# Reading an antibody's footprint on FliT

Let's start with an arginine. It belongs to the target, and it sits on a helical surface beside alanines, leucines and a serine, so a binder has to satisfy a positive charge and greasy neighbors at once. The target is FliT, a flagellar protein from Pseudomonadota, known as a chaperone in flagellum assembly.

Target, FliT: MNQIFANLNKLENQMQAAFSNQSWDEVEGVDDSINQYCRELMSLVDRGQVDEADAKQAMDNVMALYRSLIELLKSRKDQAGSQLKRLQSEKEAIRQYSRSTFCK

The binder was an antibody Fv, a heavy and a light variable domain, numbered here sequentially along each chain.

Starting binder, heavy then light: VH: EVQLQQSGTVLARPGTSVKMSCKASGYTFTYFKMHWVKQRPGQGLEWIGSIDPGDGETNYKQKFKGKAKLTAVTSASTAYMEVNSLTNEDSAVYYCTRQAGQGVPGYWGQGTLVTVSA VL: DIQMTQTTSSLSASLGDRVTIGCRASQDIIIFLNWYQQKPDGAVRLLIYYADRLQSGVPSRFSGSGSGTHFSLTISNLEQEDIGTYFCHQSFSLPTTFGSGTKLEIK

Structure prediction before any mutation:
Amino acid sequence: MNQIFANLNKLENQMQAAFSNQSWDEVEGVDDSINQYCRELMSLVDRGQVDEADAKQAMDNVMALYRSLIELLKSRKDQAGSQLKRLQSEKEAIRQYSRSTFCK
Amino acid sequence: EVQLQQSGTVLARPGTSVKMSCKASGYTFTYFKMHWVKQRPGQGLEWIGSIDPGDGETNYKQKFKGKAKLTAVTSASTAYMEVNSLTNEDSAVYYCTRQAGQGVPGYWGQGTLVTVSA
Amino acid sequence: DIQMTQTTSSLSASLGDRVTIGCRASQDIIIFLNWYQQKPDGAVRLLIYYADRLQSGVPSRFSGSGSGTHFSLTISNLEQEDIGTYFCHQSFSLPTTFGSGTKLEIK
């Protein structure tokens, strides 16, 4: 029980560091871990094994962090979006060429 | 309601130590880090360090390593800070503050005034 | 260490005014900027965290904005109870650091 609050705090710090370093693979892994711990925390609340106000604060902290980081990521995604679309278009053209040429 | 009750004013001589307390109520003491903040008269706020009362892990601003010692007694829901080798530079109000989000002081005690004089 | 700069050290305003207090970080801190109020009696409370999130129990006339290196706190409809000193604070990296403060007085 003490472990879940401490682990969430550490994961939030890891998320901040991942954003600072633009380590997007790490962001995904940390997100998966935070989600797992939040669901475990909800289970503990339902069983009456943690204080609801403490659990609410911890989950509110996660949600506030995520809302702010998602808004920042949307801004950066808009700048990078045209480059991604170009690369995806070229990959699709190559894939279509492969299909028409080699699957006869 | 989260409440942090700090120990009273200390008058100390140079070269001695002071240990101040911060008694927590209204939440589960071991679930949230406790931070300590220094404010010299007429000055701004300076972070000293933090303690996780769940596992005893501490973090200190470099200038306070070896100068301040943070401890916690979970059975008493009380955090402590000891400041050693007191000088006039240590005359300040010291706040304990319970963390809200990672690294974010959220709920503050009333402060403990320490005055160091010969 | 990350330096937090509040160039305005004191500010006078009238009841009902809208005031804005600025804060600048010495490096990109993304959204990890928090605002504190210290009352004249020394009491300190968290107002805003993560740049723009209002802490529970804080009146909605307080708001925050900014990201990266430039942030501001806005107090709309200034009330007598709002006198005090306002500090920005970064929680991006250790050691966490505070700005020097902006003292708000009411004329």

That arginine is Arg67. In the starting model, light Arg53 placed a like charge close to it. Nearby, light Tyr50 packed on target Ala64 and Leu65, and light Phe32 reached Gln16, Leu65 and Leu69. The heavy chain covered the other end, with Thr28, Tyr31 and Phe32 around target Asn2, Phe5, Asp54 and Gln57. Everything here, structures and binding outcomes alike, was predicted by computation; none of it was measured.

## 1. Heavy p.Arg98Ser

The first substitution was heavy p.Arg98Ser, in CDR-H3: a much worse binder, by prediction. Arginine had made only slight contact with target Gln57, and the serine variant could not be placed reliably on the target. Serine is shorter and uncharged, so it may have lost reach toward Gln57, though so light a contact does not explain so large a drop.

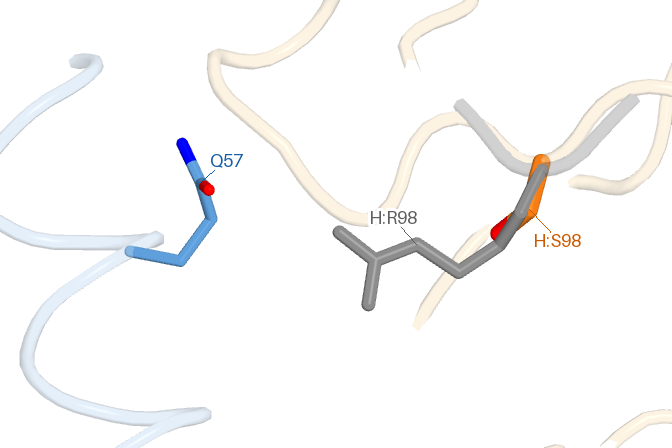
Heavy p.Arg98Ser near target Gln57, laid onto the earlier pose, with the old side chain gray, the new one orange and the target blue. Dashes in these pictures mark polar contacts in a single prediction; the description keeps to bonds found in a majority of the models.

## 2. Light p.Tyr50Ala

In terms of binding the target, light p.Tyr50Ala was predicted to be inferior to the running best. Tyr50, in CDR-L2, had packed on target Ala64 and Leu65. Alanine removed the aromatic ring, and no dependable placement came back. The likely reason is lost surface: a methyl group covers far less of a greasy patch.

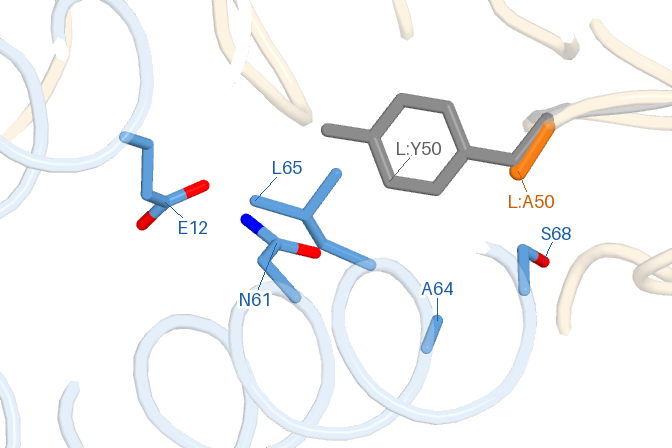
Light p.Tyr50Ala, laid onto the earlier pose, with target Glu12, Asn61, Ala64, Leu65 and Ser68.

## 3. Heavy p.Gly101Leu

The binding outlook for heavy p.Gly101Leu was strongly negative, as modelled. This CDR-H3 glycine only grazed target Asn61. With leucine there, the model no longer settled on a trustworthy arrangement. Bulk is the probable problem, since glycine has no side chain and leucine has a sizeable one.

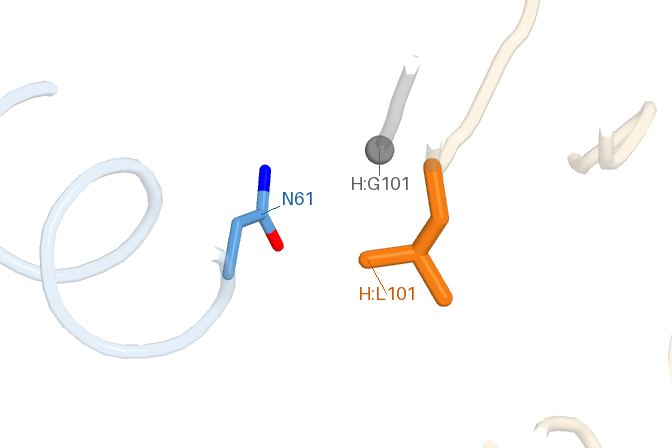
Heavy p.Gly101Leu beside target Asn61.

## 4. Light p.Arg53Asp

Next came light p.Arg53Asp, in CDR-L2. Predicted verdict: an impaired binder. The arginine had packed on target Ala64 and Arg67, despite sharing Arg67's charge. Aspartate should attract Arg67, so simple charge matching would have favored it. The variant had no reliable placement, however, and the contacts do not say why it fell short.

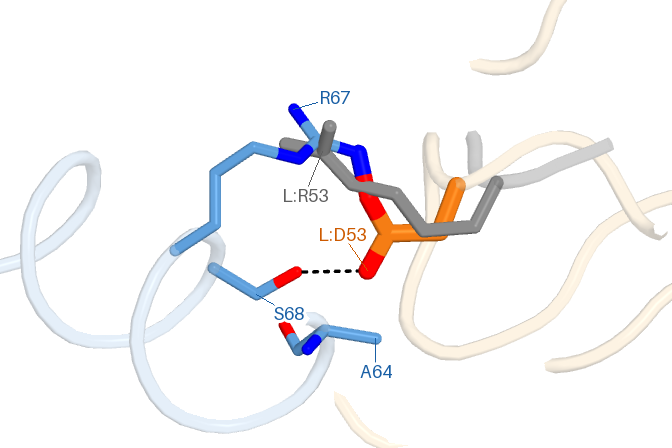
Light p.Arg53Asp with target Ala64, Arg67 and Ser68.

## 5. Heavy p.Arg98Ser + heavy p.Tyr107His

Heavy p.Arg98Ser + heavy p.Tyr107His, both in CDR-H3, was predicted to be highly unfavorable for binding. Both original residues had only brushed target Gln57, and neither replacement could be placed with any assurance. Serine at 98 had already fared this badly alone, so the pair tells us nothing separate about histidine at 107.

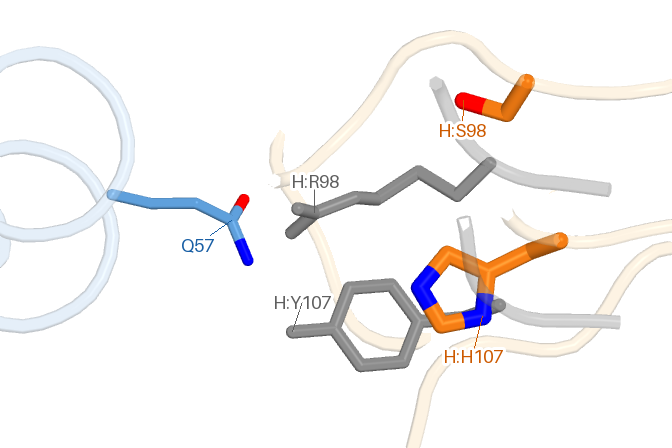
Heavy p.Arg98Ser and heavy p.Tyr107His near target Gln57.

## 6. Light p.Phe32Tyr

Light p.Phe32Tyr, in CDR-L1: essentially no change in predicted binding. Phenylalanine had packed on target Gln16, Leu65 and Leu69. Tyrosine instead hydrogen-bonded to Gln16 and Ser68 and packed on Ser68. The whole pose shifted: heavy Gln102 gained a hydrogen bond to target Asn13, while heavy Thr28 lost its bond to Asp54 and heavy Tyr31 lost its packing on Asn2 and Asp54. The added hydroxyl probably bought polar contacts that these losses offset. The running best kept phenylalanine.

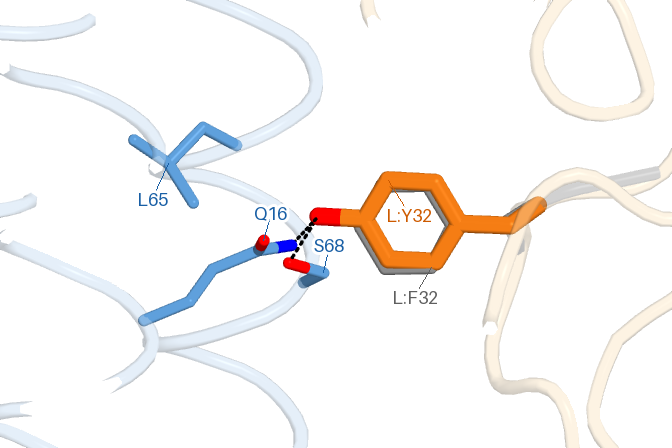
Light p.Phe32Tyr with target Gln16, Leu65 and Ser68, the old binder laid onto the new pose.

## 7. Heavy p.Tyr31Asn + light p.Tyr49Leu

In terms of binding the target, heavy p.Tyr31Asn + light p.Tyr49Leu was presumably superior to the running best, and it replaced it. Heavy Tyr31, in CDR-H1, had packed on target Asn2, Phe5 and Asp54. Asparagine kept the Phe5 contact and hydrogen-bonded to Asp54, which suits a compact polar side chain facing an acid. Light Tyr49, a framework residue, had packed on Ala64; leucine held no steady contact. The two substitutions came together, so the gain cannot be assigned to either.

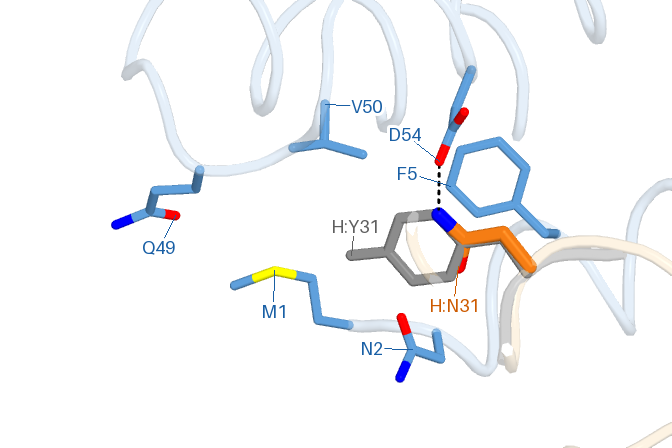
Heavy p.Tyr31Asn with target Met1, Asn2, Phe5, Gln49, Val50 and Asp54.

## 8. Heavy p.Asn31Thr

The predicted binding outlook for heavy p.Asn31Thr was strongly negative. The new asparagine had packed on target Phe5 and hydrogen-bonded to Asp54. Threonine is also polar, yet its variant found no reliable placement. Perhaps its short hydroxyl could not replace the amide next to Asp54. Asparagine stayed.

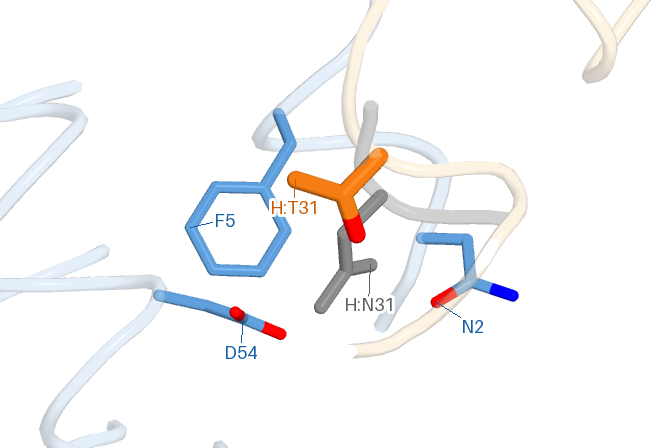
Heavy p.Asn31Thr with target Asn2, Phe5 and Asp54.

## 9. Heavy p.Phe32Val + light p.Asp52His

The next variant paired heavy p.Phe32Val, in CDR-H1, with light p.Asp52His, in CDR-L2. Predicted verdict: a severely impaired binder. Heavy Phe32 had packed on target Asp54 and Gln57, and light Asp52 had formed a salt bridge with Arg67. Neither replacement could be placed dependably. Valine offers less surface, and histidine gives up the negative charge; either loss might matter, and the pair cannot say which did.

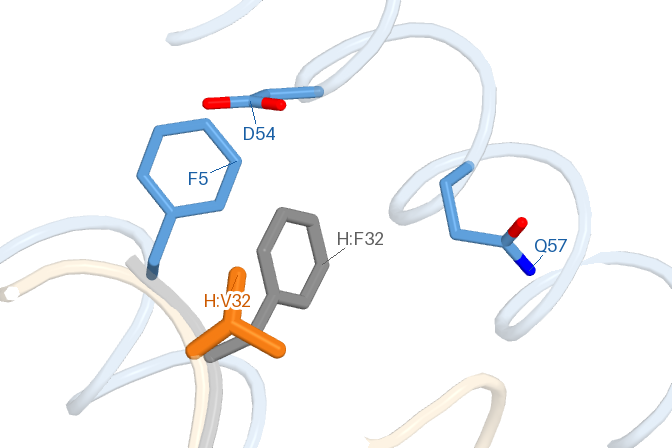
Heavy p.Phe32Val, laid onto the earlier pose, with target Phe5, Asp54 and Gln57.

## 10. Heavy p.Phe32Val + heavy p.Asp52Pro

Heavy p.Phe32Val + heavy p.Asp52Pro was also predicted to be highly unfavorable for binding. Valine again replaced the ring that had packed on target Asp54 and Gln57. Heavy Asp52, in CDR-H2, had only skimmed target Ala6. No trustworthy pose emerged. Valine at 32 was common to both failed pairs, which makes it a suspect, but it was never tested alone.

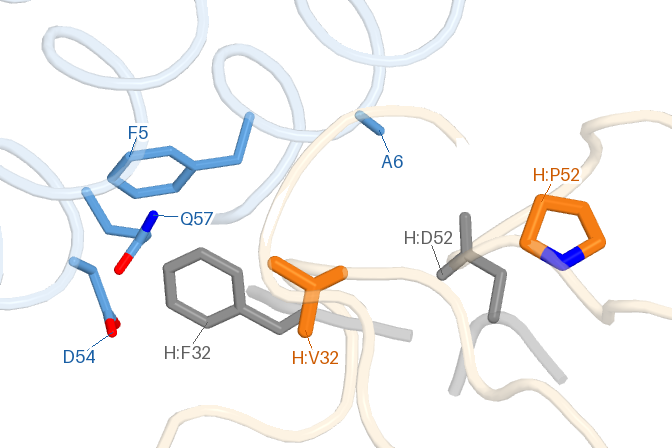
Heavy p.Phe32Val and heavy p.Asp52Pro with target Phe5, Ala6, Asp54 and Gln57.

## 11. Light p.Asp52Ser

Light p.Asp52Ser: a much better binder, by prediction, and the new running best. The substitution gave up the salt bridge to target Arg67, and serine hydrogen-bonded to Ser68 and Glu71 instead. A neutral side chain probably sits more comfortably than an acid beside Glu71. Elsewhere, heavy Gln102 gained packing on Asn9 and Glu12 and a backbone hydrogen bond to Glu12. Heavy Phe32 lost its contact with Gln57, and light Ser91 its backbone bond to Gln16.

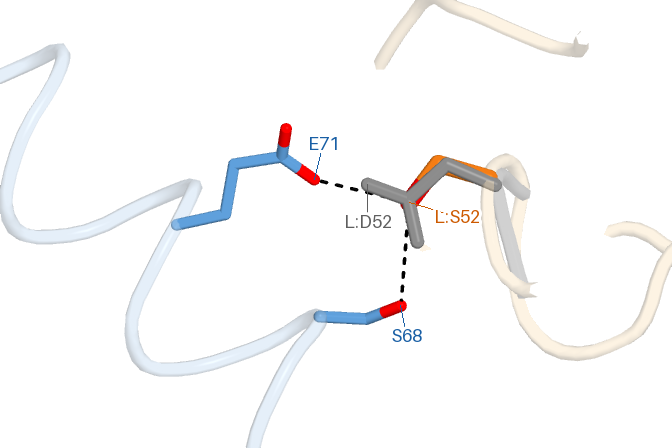
Light p.Asp52Ser with target Ser68 and Glu71, the old binder laid onto the new pose.

## 12. Light p.Tyr50Met

In terms of binding the target, light p.Tyr50Met was predicted to be far inferior to the running best. Methionine still packed on target Ala64 and Leu65, and added Ser68, but the backbone hydrogen bond to Ser68 was gone. Heavy Gln102 also exchanged its backbone bond to Glu12 for a side-chain one. Methionine is greasy but lacks tyrosine's ring and hydroxyl, which may be part of the cost. The surviving contacts do not account for its size.

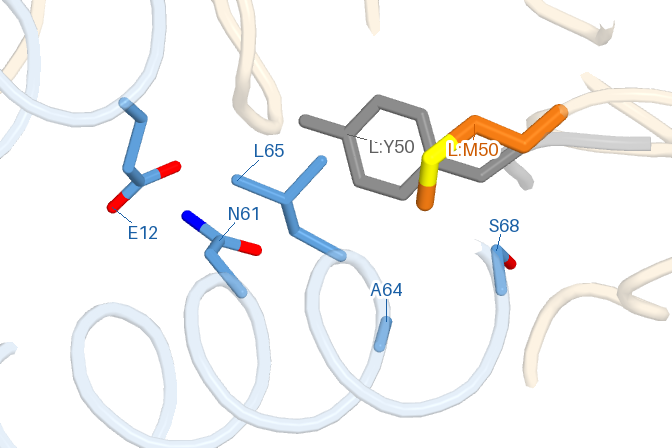
Light p.Tyr50Met with target Glu12, Asn61, Ala64, Leu65 and Ser68.

## 13. Light p.Arg53Asn

The predicted binding outlook for light p.Arg53Asn was positive, and the variant became the running best. Arginine had packed on target Ala64 and Arg67 and paired with Glu71. Asparagine kept the Ala64 packing, hydrogen-bonded to that residue's backbone, and also bonded to Arg67 and Ser68. A neutral amide probably suits this spot, with Arg67 on one hand and Glu71 on the other, better than either charge.

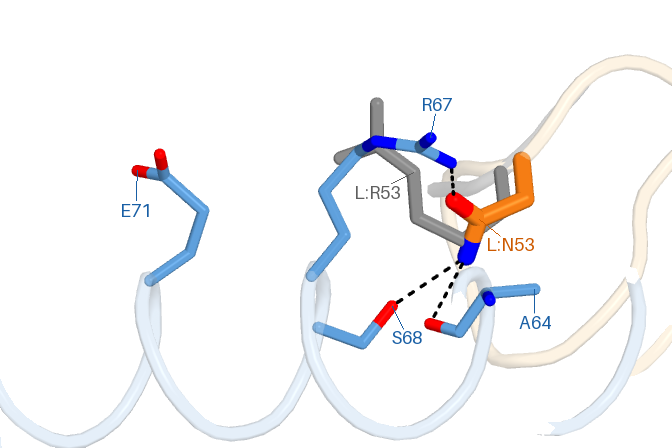
Light p.Arg53Asn with target Ala64, Arg67, Ser68 and Glu71.

## 14. Heavy p.Gly101Ser

Next was heavy p.Gly101Ser. Predicted verdict: an equivalent binder, more or less. Glycine had lightly touched target Glu12 and Asn61; serine hydrogen-bonded to Glu12 and packed on Asn61. In exchange, light Leu49 lost its packing on Ala64 and light Tyr50 its hydrogen bond to Glu12. Those changes plausibly cancelled out, and glycine was retained.

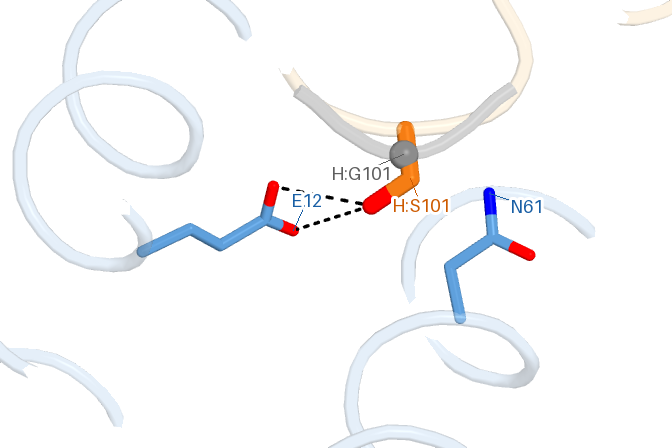
Heavy p.Gly101Ser with target Glu12 and Asn61.

## 15. Heavy p.Gly101His

Heavy p.Gly101His was predicted to be unfavorable for binding. Histidine hydrogen-bonded to and packed on both target Glu12 and Asn61, so locally it looked richer than glycine. But heavy Gln102 lost its packing and backbone bond at Glu12, and light Leu49 again lost Ala64. The larger side chain may have crowded out its neighbors.

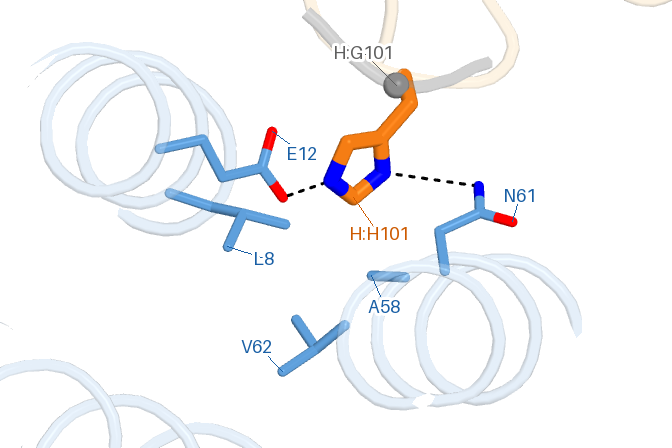
Heavy p.Gly101His with target Leu8, Glu12, Ala58, Asn61 and Val62.

## 16. Light p.Phe92Met

Light p.Phe92Met, in CDR-L3: roughly no change in predicted binding. Both residues packed on target Gln16 and hydrogen-bonded to it through the backbone. That bond does not depend on the side chain, and methionine is also large and greasy, so the tie makes sense. Phenylalanine remained.

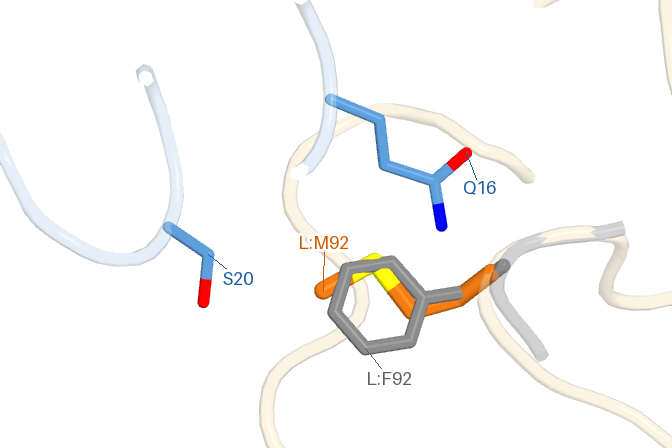
Light p.Phe92Met with target Gln16 and Ser20.

## 17. Heavy p.Thr28Glu

In terms of binding the target, heavy p.Thr28Glu was presumably about on par with the running best. Threonine, in CDR-H1, had bonded to target Asp54 through both backbone and side chain. Glutamate kept only the backbone bond and brought a like charge close to Asp51. The surviving backbone bond may explain why the change was tolerated. Threonine stayed.

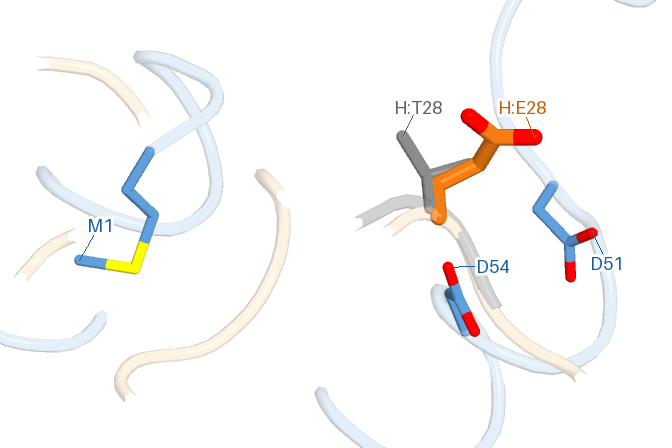
Heavy p.Thr28Glu with target Met1, Asp51 and Asp54.

## The binder that emerged

The overall best was the light p.Arg53Asn variant, which also carried heavy p.Tyr31Asn, light p.Tyr49Leu and light p.Asp52Ser. It was predicted to bind far better than the starting design.

Final binder, heavy then light: VH: EVQLQQSGTVLARPGTSVKMSCKASGYTFTNFKMHWVKQRPGQGLEWIGSIDPGDGETNYKQKFKGKAKLTAVTSASTAYMEVNSLTNEDSAVYYCTRQAGQGVPGYWGQGTLVTVSA VL: DIQMTQTTSSLSASLGDRVTIGCRASQDIIIFLNWYQQKPDGAVRLLILYASNLQSGVPSRFSGSGSGTHFSLTISNLEQEDIGTYFCHQSFSLPTTFGSGTKLEIK

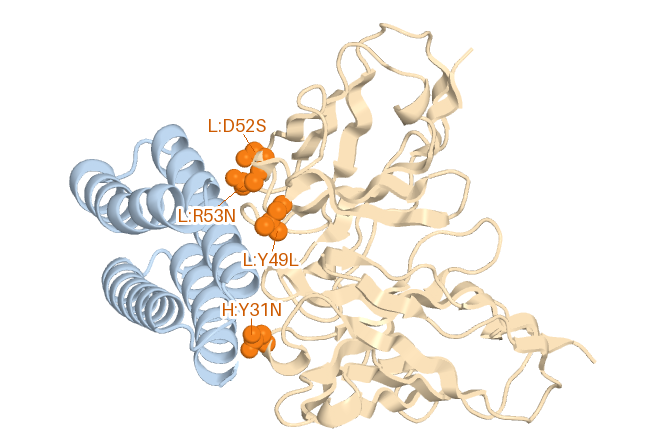
The whole final complex, target pale blue and binder pale orange, with the side chains that differ from the start as orange spheres.

## What this target wants from a binder

The predictions favor small, neutral, polar side chains in CDR-L2 facing target Arg67, Ser68 and Glu71: serine at light 52 and asparagine at light 53. At 53, both arginine and aspartate did less well, though aspartate was tried in an earlier background. Between them, light 50 favors tyrosine over Ala64 and Leu65; neither a small alanine nor a greasy methionine replaced it.

On the heavy chain, asparagine at 31 suits the ground between Phe5 and Asp54, and threonine there is best avoided. Its advantage over the original tyrosine is less certain, because light Leu49 arrived with it. Keeping the aromatic ring at heavy 32 looks prudent, though valine failed only in company. Arginine at heavy 98 is worth keeping near Gln57.

Heavy 101 wants to stay small: glycine or serine, not leucine or histidine. Other positions gave more latitude. Light 32 accepted tyrosine, light 92 accepted methionine, and heavy 28 accepted glutamate, all without a clear predicted gain. Finally, a new contact is no guarantee: histidine at heavy 101 made several, and the predicted binding still got worse.